The binder covers a patch of the 16S rRNA (guanine(966)-N(2))-methyltransferase RsmD, from the Bacteroidota/Chlorobiota group, where a loop rich in aromatic and proline residues is flanked by a helix and a strand. It is a 72-residue minibinder that meets this surface with side chains from four strands. All structures and effects described here come from computation, and none has been measured experimentally.

Target sequence: MSLRIISGIWKGRTLPPPHTNGTRPSTDTVRTMVFNYVTACTTIDGAIVWDLFAGTGAYGFECLSRGATACTFVDSSAIQCKKLHDFAARVNATGHDIVRGTVRDFIHSQSNNSSQPTIVFADPPYADRVCNALLNTLTSHVADSCVCVLEHGPYEFVLPHDGWTVLQHKEVGQVVFDIVQRSV

Starting binder sequence: MLLKEFAFVYGEKRVGAGLMEKNGILNLYVLILPAYQHAKFKGETVDEIAEKIRENEIHKPFVDEIIRQLRA

Folding the sequences together gives this model.
Amino acid sequence: MSLRIISGIWKGRTLPPPHTNGTRPSTDTVRTMVFNYVTACTTIDGAIVWDLFAGTGAYGFECLSRGATACTFVDSSAIQCKKLHDFAARVNATGHDIVRGTVRDFIHSQSNNSSQPTIVFADPPYADRVCNALLNTLTSHVADSCVCVLEHGPYEFVLPHDGWTVLQHKEVGQVVFDIVQRSV
Amino acid sequence: MLLKEFAFVYGEKRVGAGLMEKNGILNLYVLILPAYQHAKFKGETVDEIAEKIRENEIHKPFVDEIIRQLRA
């Protein structure tokens, strides 16, 4: 199944197919719904974006296509990072950074001097059930009012922690996404 | 901080909960799906949290299972 950029300067460009068995691709329908909600609650143009558990980079490249200033893609897979590099080269992307490593190590490596994201996407493997821990880790690393999109399975519950407000909760088949906003 | 997470099914409802601690005070977050009904219960002890859950019409049916999970 191929993934396409939905809007912006790369509309219609095809992302590489995801590597590996057991990784479900987000459908165009899910990504369209996600971006409709994101654009309703924040501004992508000029944004600093993190695409955590990036995979094919569908969320991050969509943001860059729509005018985001910067996007850091994080994935522990060398194969996925190569695919991220290849797509970025194919579209002559600027403002991207591709980090091979764990999401936890990436977040902890960010210093007080780092630009903080205003938009974060996280699509971790559903079996890992890490969304609540991730929000806790992100709390001191994101800009005020940062919007975080968490994609997860139906057996994980994203719980509204102090410091985060739930903006949307949607179930689409076996895919659940929660959109939360950093609230100081 | 986050001390415990658990989930269970109660009839057609799916209930998720997380217990967090801050400065000696427990905060229990509860979410009921599919209706998306959520609440936070704050207390110094599990028994105090149980009493507060019993005062909430939406969440009180789950109090016995919640407390069992917290004490497990």

Each variant is made from, and compared with, the baseline, meaning the best design so far. Swaps are always in the binder, and the residues they are said to contact belong to the target.

A7I+L33I alters two neighbours of the target's F157: A7 on strand 1, and L33 on strand 3, which also touches H169. The predicted effect is strongly negative, and no reliable pose emerges. Isoleucine branches close to the backbone and may fit poorly beside the ring, though either swap could be responsible.

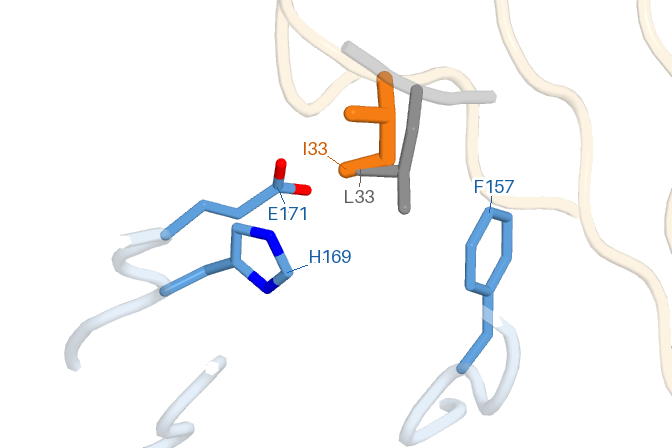
L33I beside target F157, H169 and E171, with the old side chain gray, the new one orange and target residues blue. Dashes in these pictures mark polar contacts in a single prediction; the text goes by what most predictions agree on, which may be fewer bonds.

R14Y+K40M replaces two basic residues. R14, on strand 2, lies against F157 and forms a salt bridge with E171, while K40, on strand 4, pairs with D162. This variant has a large negative predicted effect and cannot be placed with confidence. Neither new side chain is charged, so losing one or both salt bridges is a plausible cause.

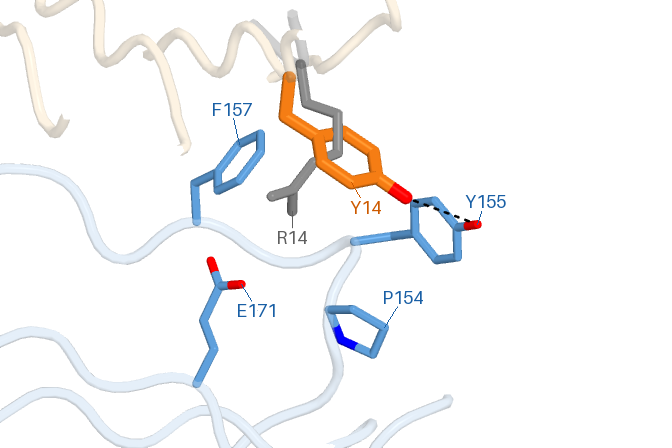
R14Y with target P154, Y155, F157 and E171.

E5R reverses the charge of a strand 1 residue that rests against, and hydrogen-bonds to, N132 in the target's helix. The predicted effect is strongly negative. The binding mode becomes uncertain, suggesting that a long, positive side chain cannot stand in for glutamate here.

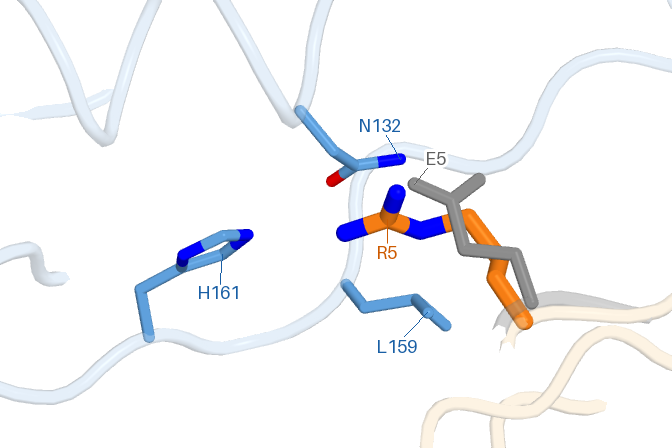
E5R with target N132, L159 and H161.

Y36N+K40V changes strand 4, where Y36 leans on H169 and K40 pairs with D162. The prediction is a large negative effect, with no dependable pose. The shorter side chains probably give up both the aromatic contact and the salt bridge.

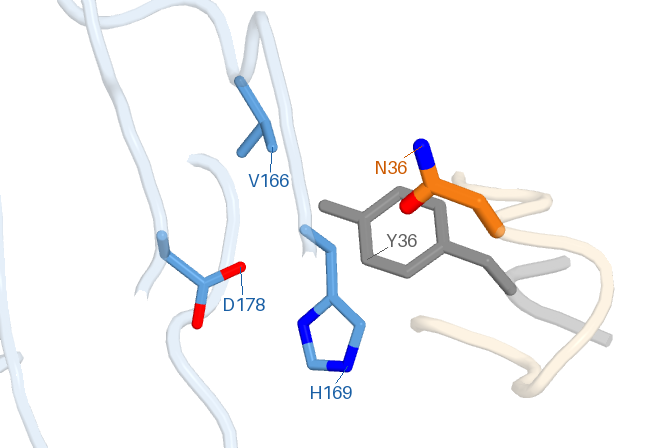
Y36N with target V166, H169 and D178.

Y36T replaces the same tyrosine beside H169 but leaves K40 in place. Its predicted effect is negative. The pose is again unresolved, and this single swap suggests that a small polar group cannot supply the reach and flat surface of the ring.

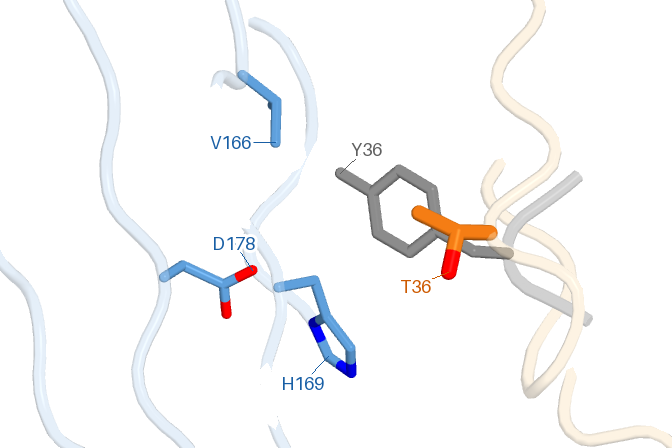
Y36T with target V166, H169 and D178.

A7Y+G16S enlarges A7, which sits against F157, and G16 on strand 2, which only grazes F157 and L159. Together the swaps have a strongly negative predicted effect. No convincing complex forms in the model, perhaps because one or both positions must stay small to leave room for the target's loop.

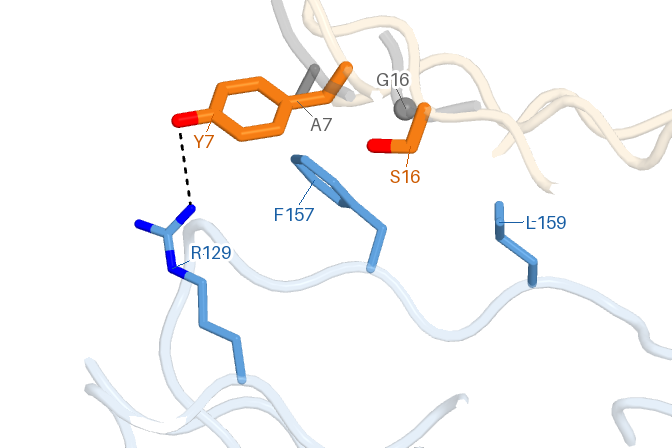
A7Y+G16S with target R129, F157 and L159.

H38F+N56D changes H38 on strand 4, in marginal contact with P160, and N56, a loop residue with no lasting target contact. The predicted effect is neutral, so the starting design remains the baseline. F38 lies against L159 and P160, and the binder's L31 also reaches L159. These added contacts do not explain the lack of a gain.

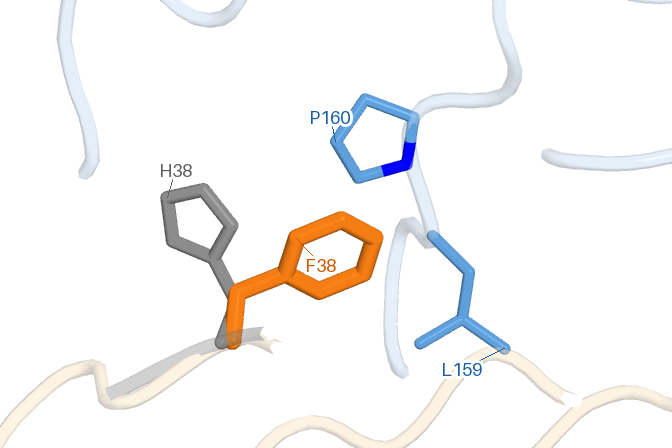
H38F with target L159 and P160.

Y29N shortens a strand 3 residue that touches P160 and hydrogen-bonds to D162. Essentially no effect is predicted, and the swap is not kept. N29 makes a hydrogen bond to the P160 backbone, which may compensate for the tyrosine's lost contacts.

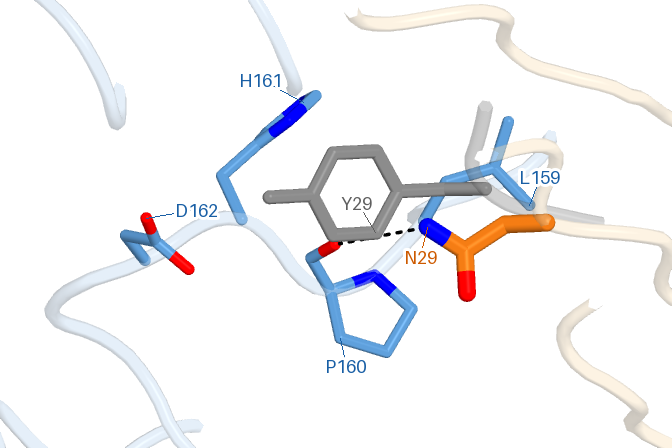
Y29N with target L159, P160, H161 and D162.

E5N+L31F alters the partner of N132 along with L31, which meets F157 from strand 3. The predicted effect is strongly negative, leaving the binder's placement in doubt. Asparagine may be too short to reach N132, or phenylalanine may crowd F157.

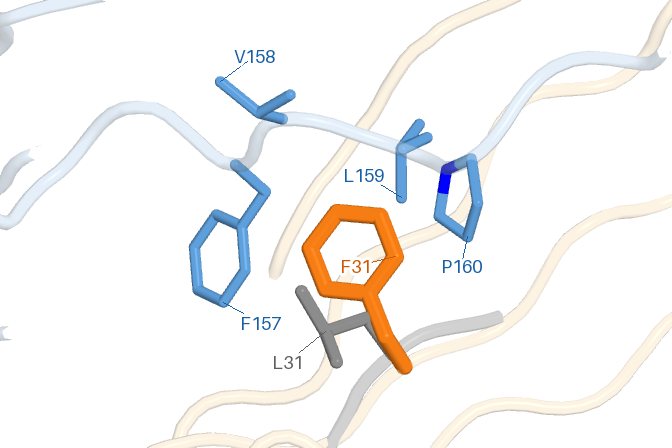
L31F laid onto the earlier design's pose, with target F157, V158, L159 and P160.

H38Y puts tyrosine in place of the histidine that brushes P160. The predicted effect is positive, and this variant becomes the baseline. Y38 rests on L159 and P160 and hydrogen-bonds to the P160 backbone. L31 gains contact with L159, while Y29 loses its contacts with P160 and D162. Phenylalanine packs similarly without a gain, so the hydroxyl may be what helps, although the accompanying N56D blurs that comparison.

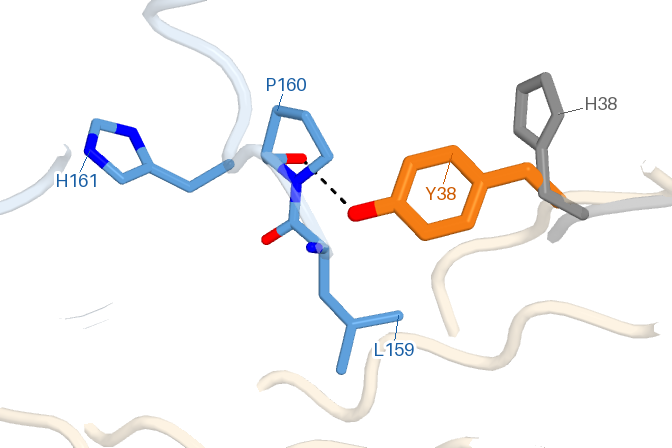
H38Y with target L159, P160 and H161.

A7P+G18A changes the alanine against F157 and a strand 2 glycine that scarcely reaches L159. A large negative effect is predicted. P7 still touches F157 and A18 remains marginal to L159, while Y36 loses a contact that it makes with V166 in the baseline. So small a shift explains little, but proline lacks a backbone NH and may distort strand 1.

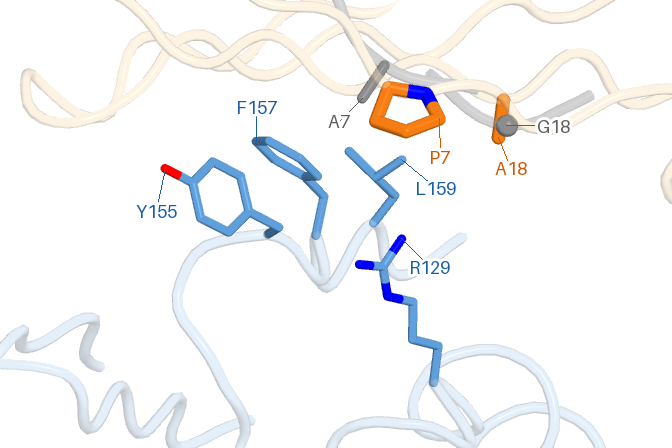
A7P+G18A with target R129, Y155, F157 and L159.

R14W+M20Y places aromatic rings on strand 2, replacing the arginine that contacts F157 and E171 and the methionine that touches H161. The predicted effect is strongly negative, with no trustworthy pose. As with R14Y, the salt bridge to E171 is no longer possible, a likely cause that this pair does not isolate.

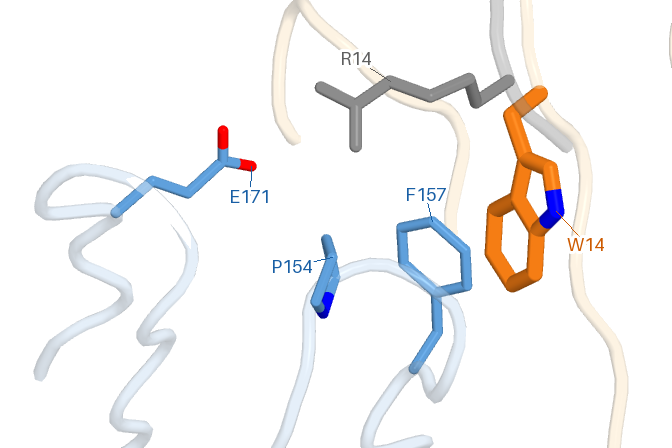
R14W with target P154, F157 and E171.

M20Y+Y29R changes two residues that both lie against H161 in the baseline. Here the predicted effect is positive, and both swaps are carried forward. Y20 has no stable target contact, but R29 runs along L159 and H161 and hydrogen-bonds to the L159 backbone, while K40 gains a hydrogen bond to the P160 backbone. These bonds to the loop may account for the gain. Since M20Y is tolerated here, R14W looks the likelier problem in the preceding variant.

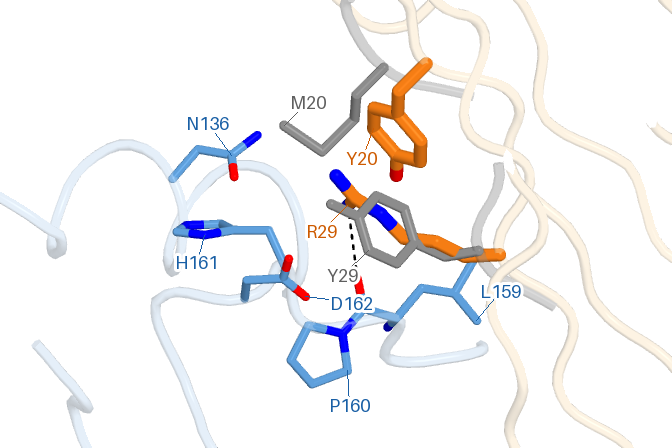
M20Y+Y29R with target N136, L159, P160, H161 and D162.

L31M+L33N replaces two strand 3 leucines on F157, of which L31 also touches L159 and L33 also touches H169. The pair's predicted effect is strongly negative. Both new residues retain only F157, and K40 loses its bond to the P160 backbone, although R14 gains contact with P154. Leucine's branched, nonpolar tip seems better suited to spanning neighbouring target side chains.

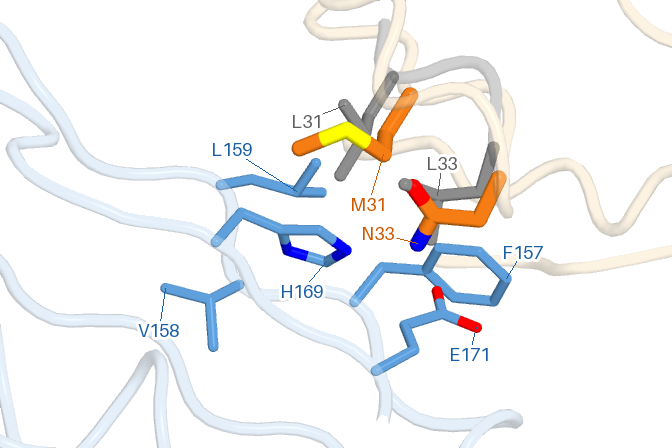
L31M+L33N with target F157, L159, H169 and E171.

L33K+H59F changes the leucine between F157 and H169, plus a loop histidine with no persistent target contact. The effect is predicted to be strongly negative. K33 keeps F157 and forms a salt bridge with E171 but leaves H169. R14 comes off F157, and Y38 and K40 lose hydrogen bonds to the backbone of L159 and P160, respectively. The lysine may compete with R14 near E171, so that a new salt bridge comes at the expense of existing contacts.

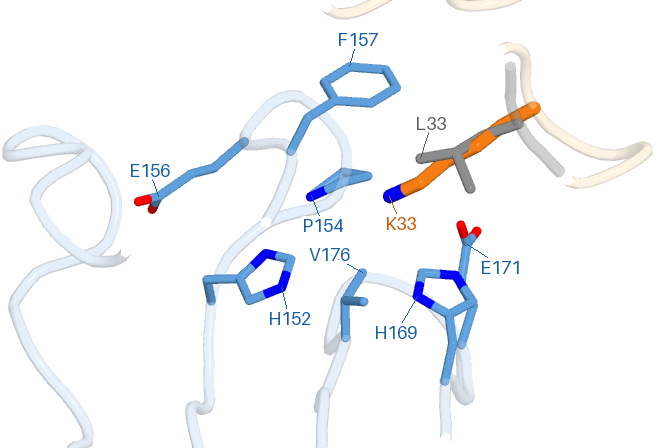
L33K with target residues including F157, H169 and E171.

V9Y+R14L alters V9 on strand 1, which has no regular partner, and R14. In this baseline the arginine hydrogen-bonds to the P154 backbone, lies along Y155 and F157, and pairs with E171. The predicted effect is large and negative, and the pose is uncertain. Leucine can make neither polar interaction, which fits the other losses on replacing R14, though V9Y may contribute.

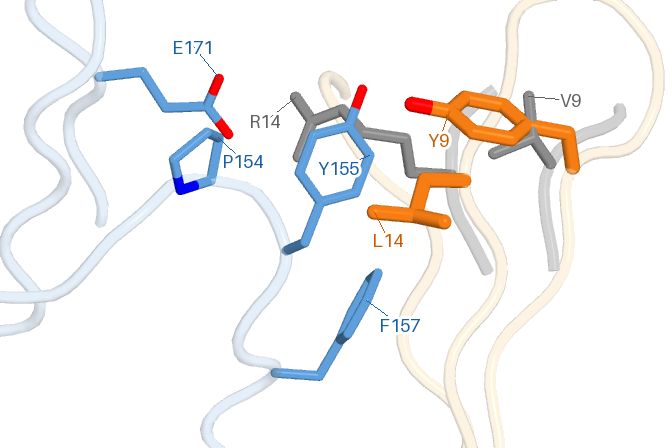
V9Y+R14L laid onto the earlier design's pose, with target P154, Y155, F157 and E171.

E5Q+V15I neutralises the glutamate bonded to N132 and enlarges a strand 2 valine that skims F157. The predicted effect is negative. Q5 keeps the N132 bond and adds one to the R129 backbone, while I15 remains peripheral. Y20 engages L159, P160 and H161, but R29 and Y38 lose their bonds to the L159 backbone and Y36 leaves V166. Those losses, or the missing charge, may outweigh the gains.

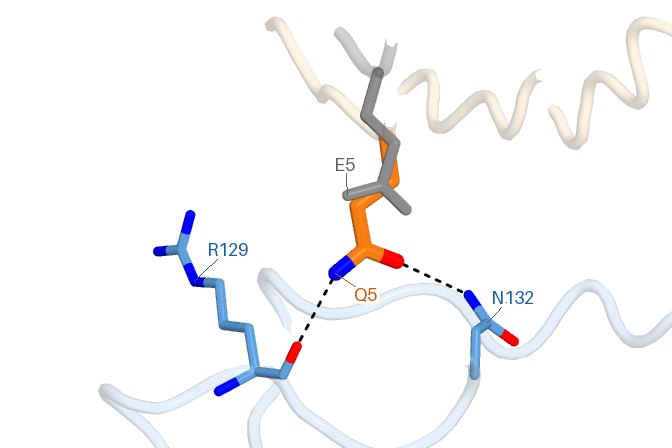
E5Q with target R129 and N132.

G18A+R29Y adds a methyl group to the glycine near L159 and restores tyrosine where arginine contacts L159, its backbone and H161. The predicted effect is positive, making this variant the baseline. A18 now meets L159, and Y29 lies against L159 and H161 while hydrogen-bonding to D162. Y20 bonds to the L159 backbone and touches P160 and H161, whereas Y38 loses its bonds to the loop backbone and Y36 leaves V166. Closer packing around L159 probably outweighs these losses, though neither swap can be credited alone. The result also points to proline as the main liability in A7P+G18A.

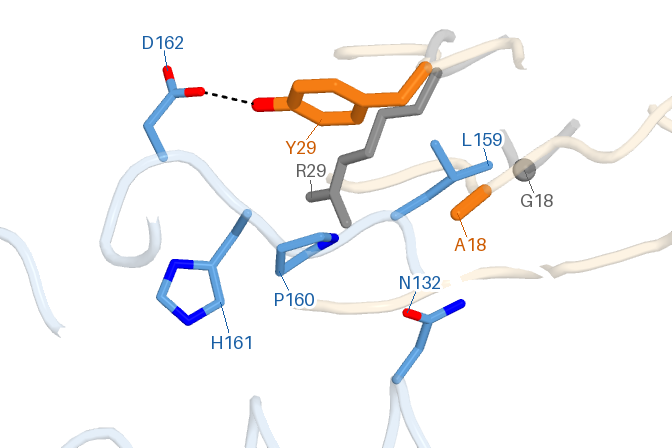
G18A+R29Y with target N132, L159, P160, H161 and D162.

This variant is the best design overall. It differs from the start by G18A+M20Y+H38Y, with position 29 back at its original tyrosine. The combined predicted effect is strongly positive, and the interface is modelled with confidence.

Final binder sequence: MLLKEFAFVYGEKRVGAALYEKNGILNLYVLILPAYQYAKFKGETVDEIAEKIRENEIHKPFVDEIIRQLRA

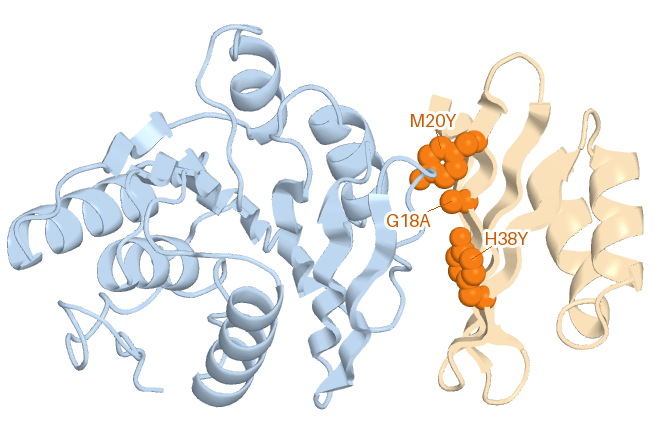
The whole final complex, with the target pale blue, the binder pale orange and side chains that differ from the start as orange spheres.

Against this target, the predictions favor a close nonpolar fit around F157 and L159, supplied by alanines at binder positions 7 and 18 and leucines at 31 and 33. Around that core they favor tyrosines: Y20, Y29 and Y38 along the target's L159 to D162 stretch, where rings can pack and hydroxyls can hydrogen-bond, and Y36 against H169. Position 29 is comparatively tolerant, accepting asparagine or arginine in the settings tried. The favored polar anchors are R14 for E171, K40 for D162 and E5 for N132, with the binder's L2 resting on N132 and A133.

The predictions disfavor arginine at 5 and a small polar residue at 36. On the less direct evidence of paired swaps, they also disfavor removing the charge at 5, 14 or 40, placing bulk or proline at 7, and replacing the leucines at 31 and 33.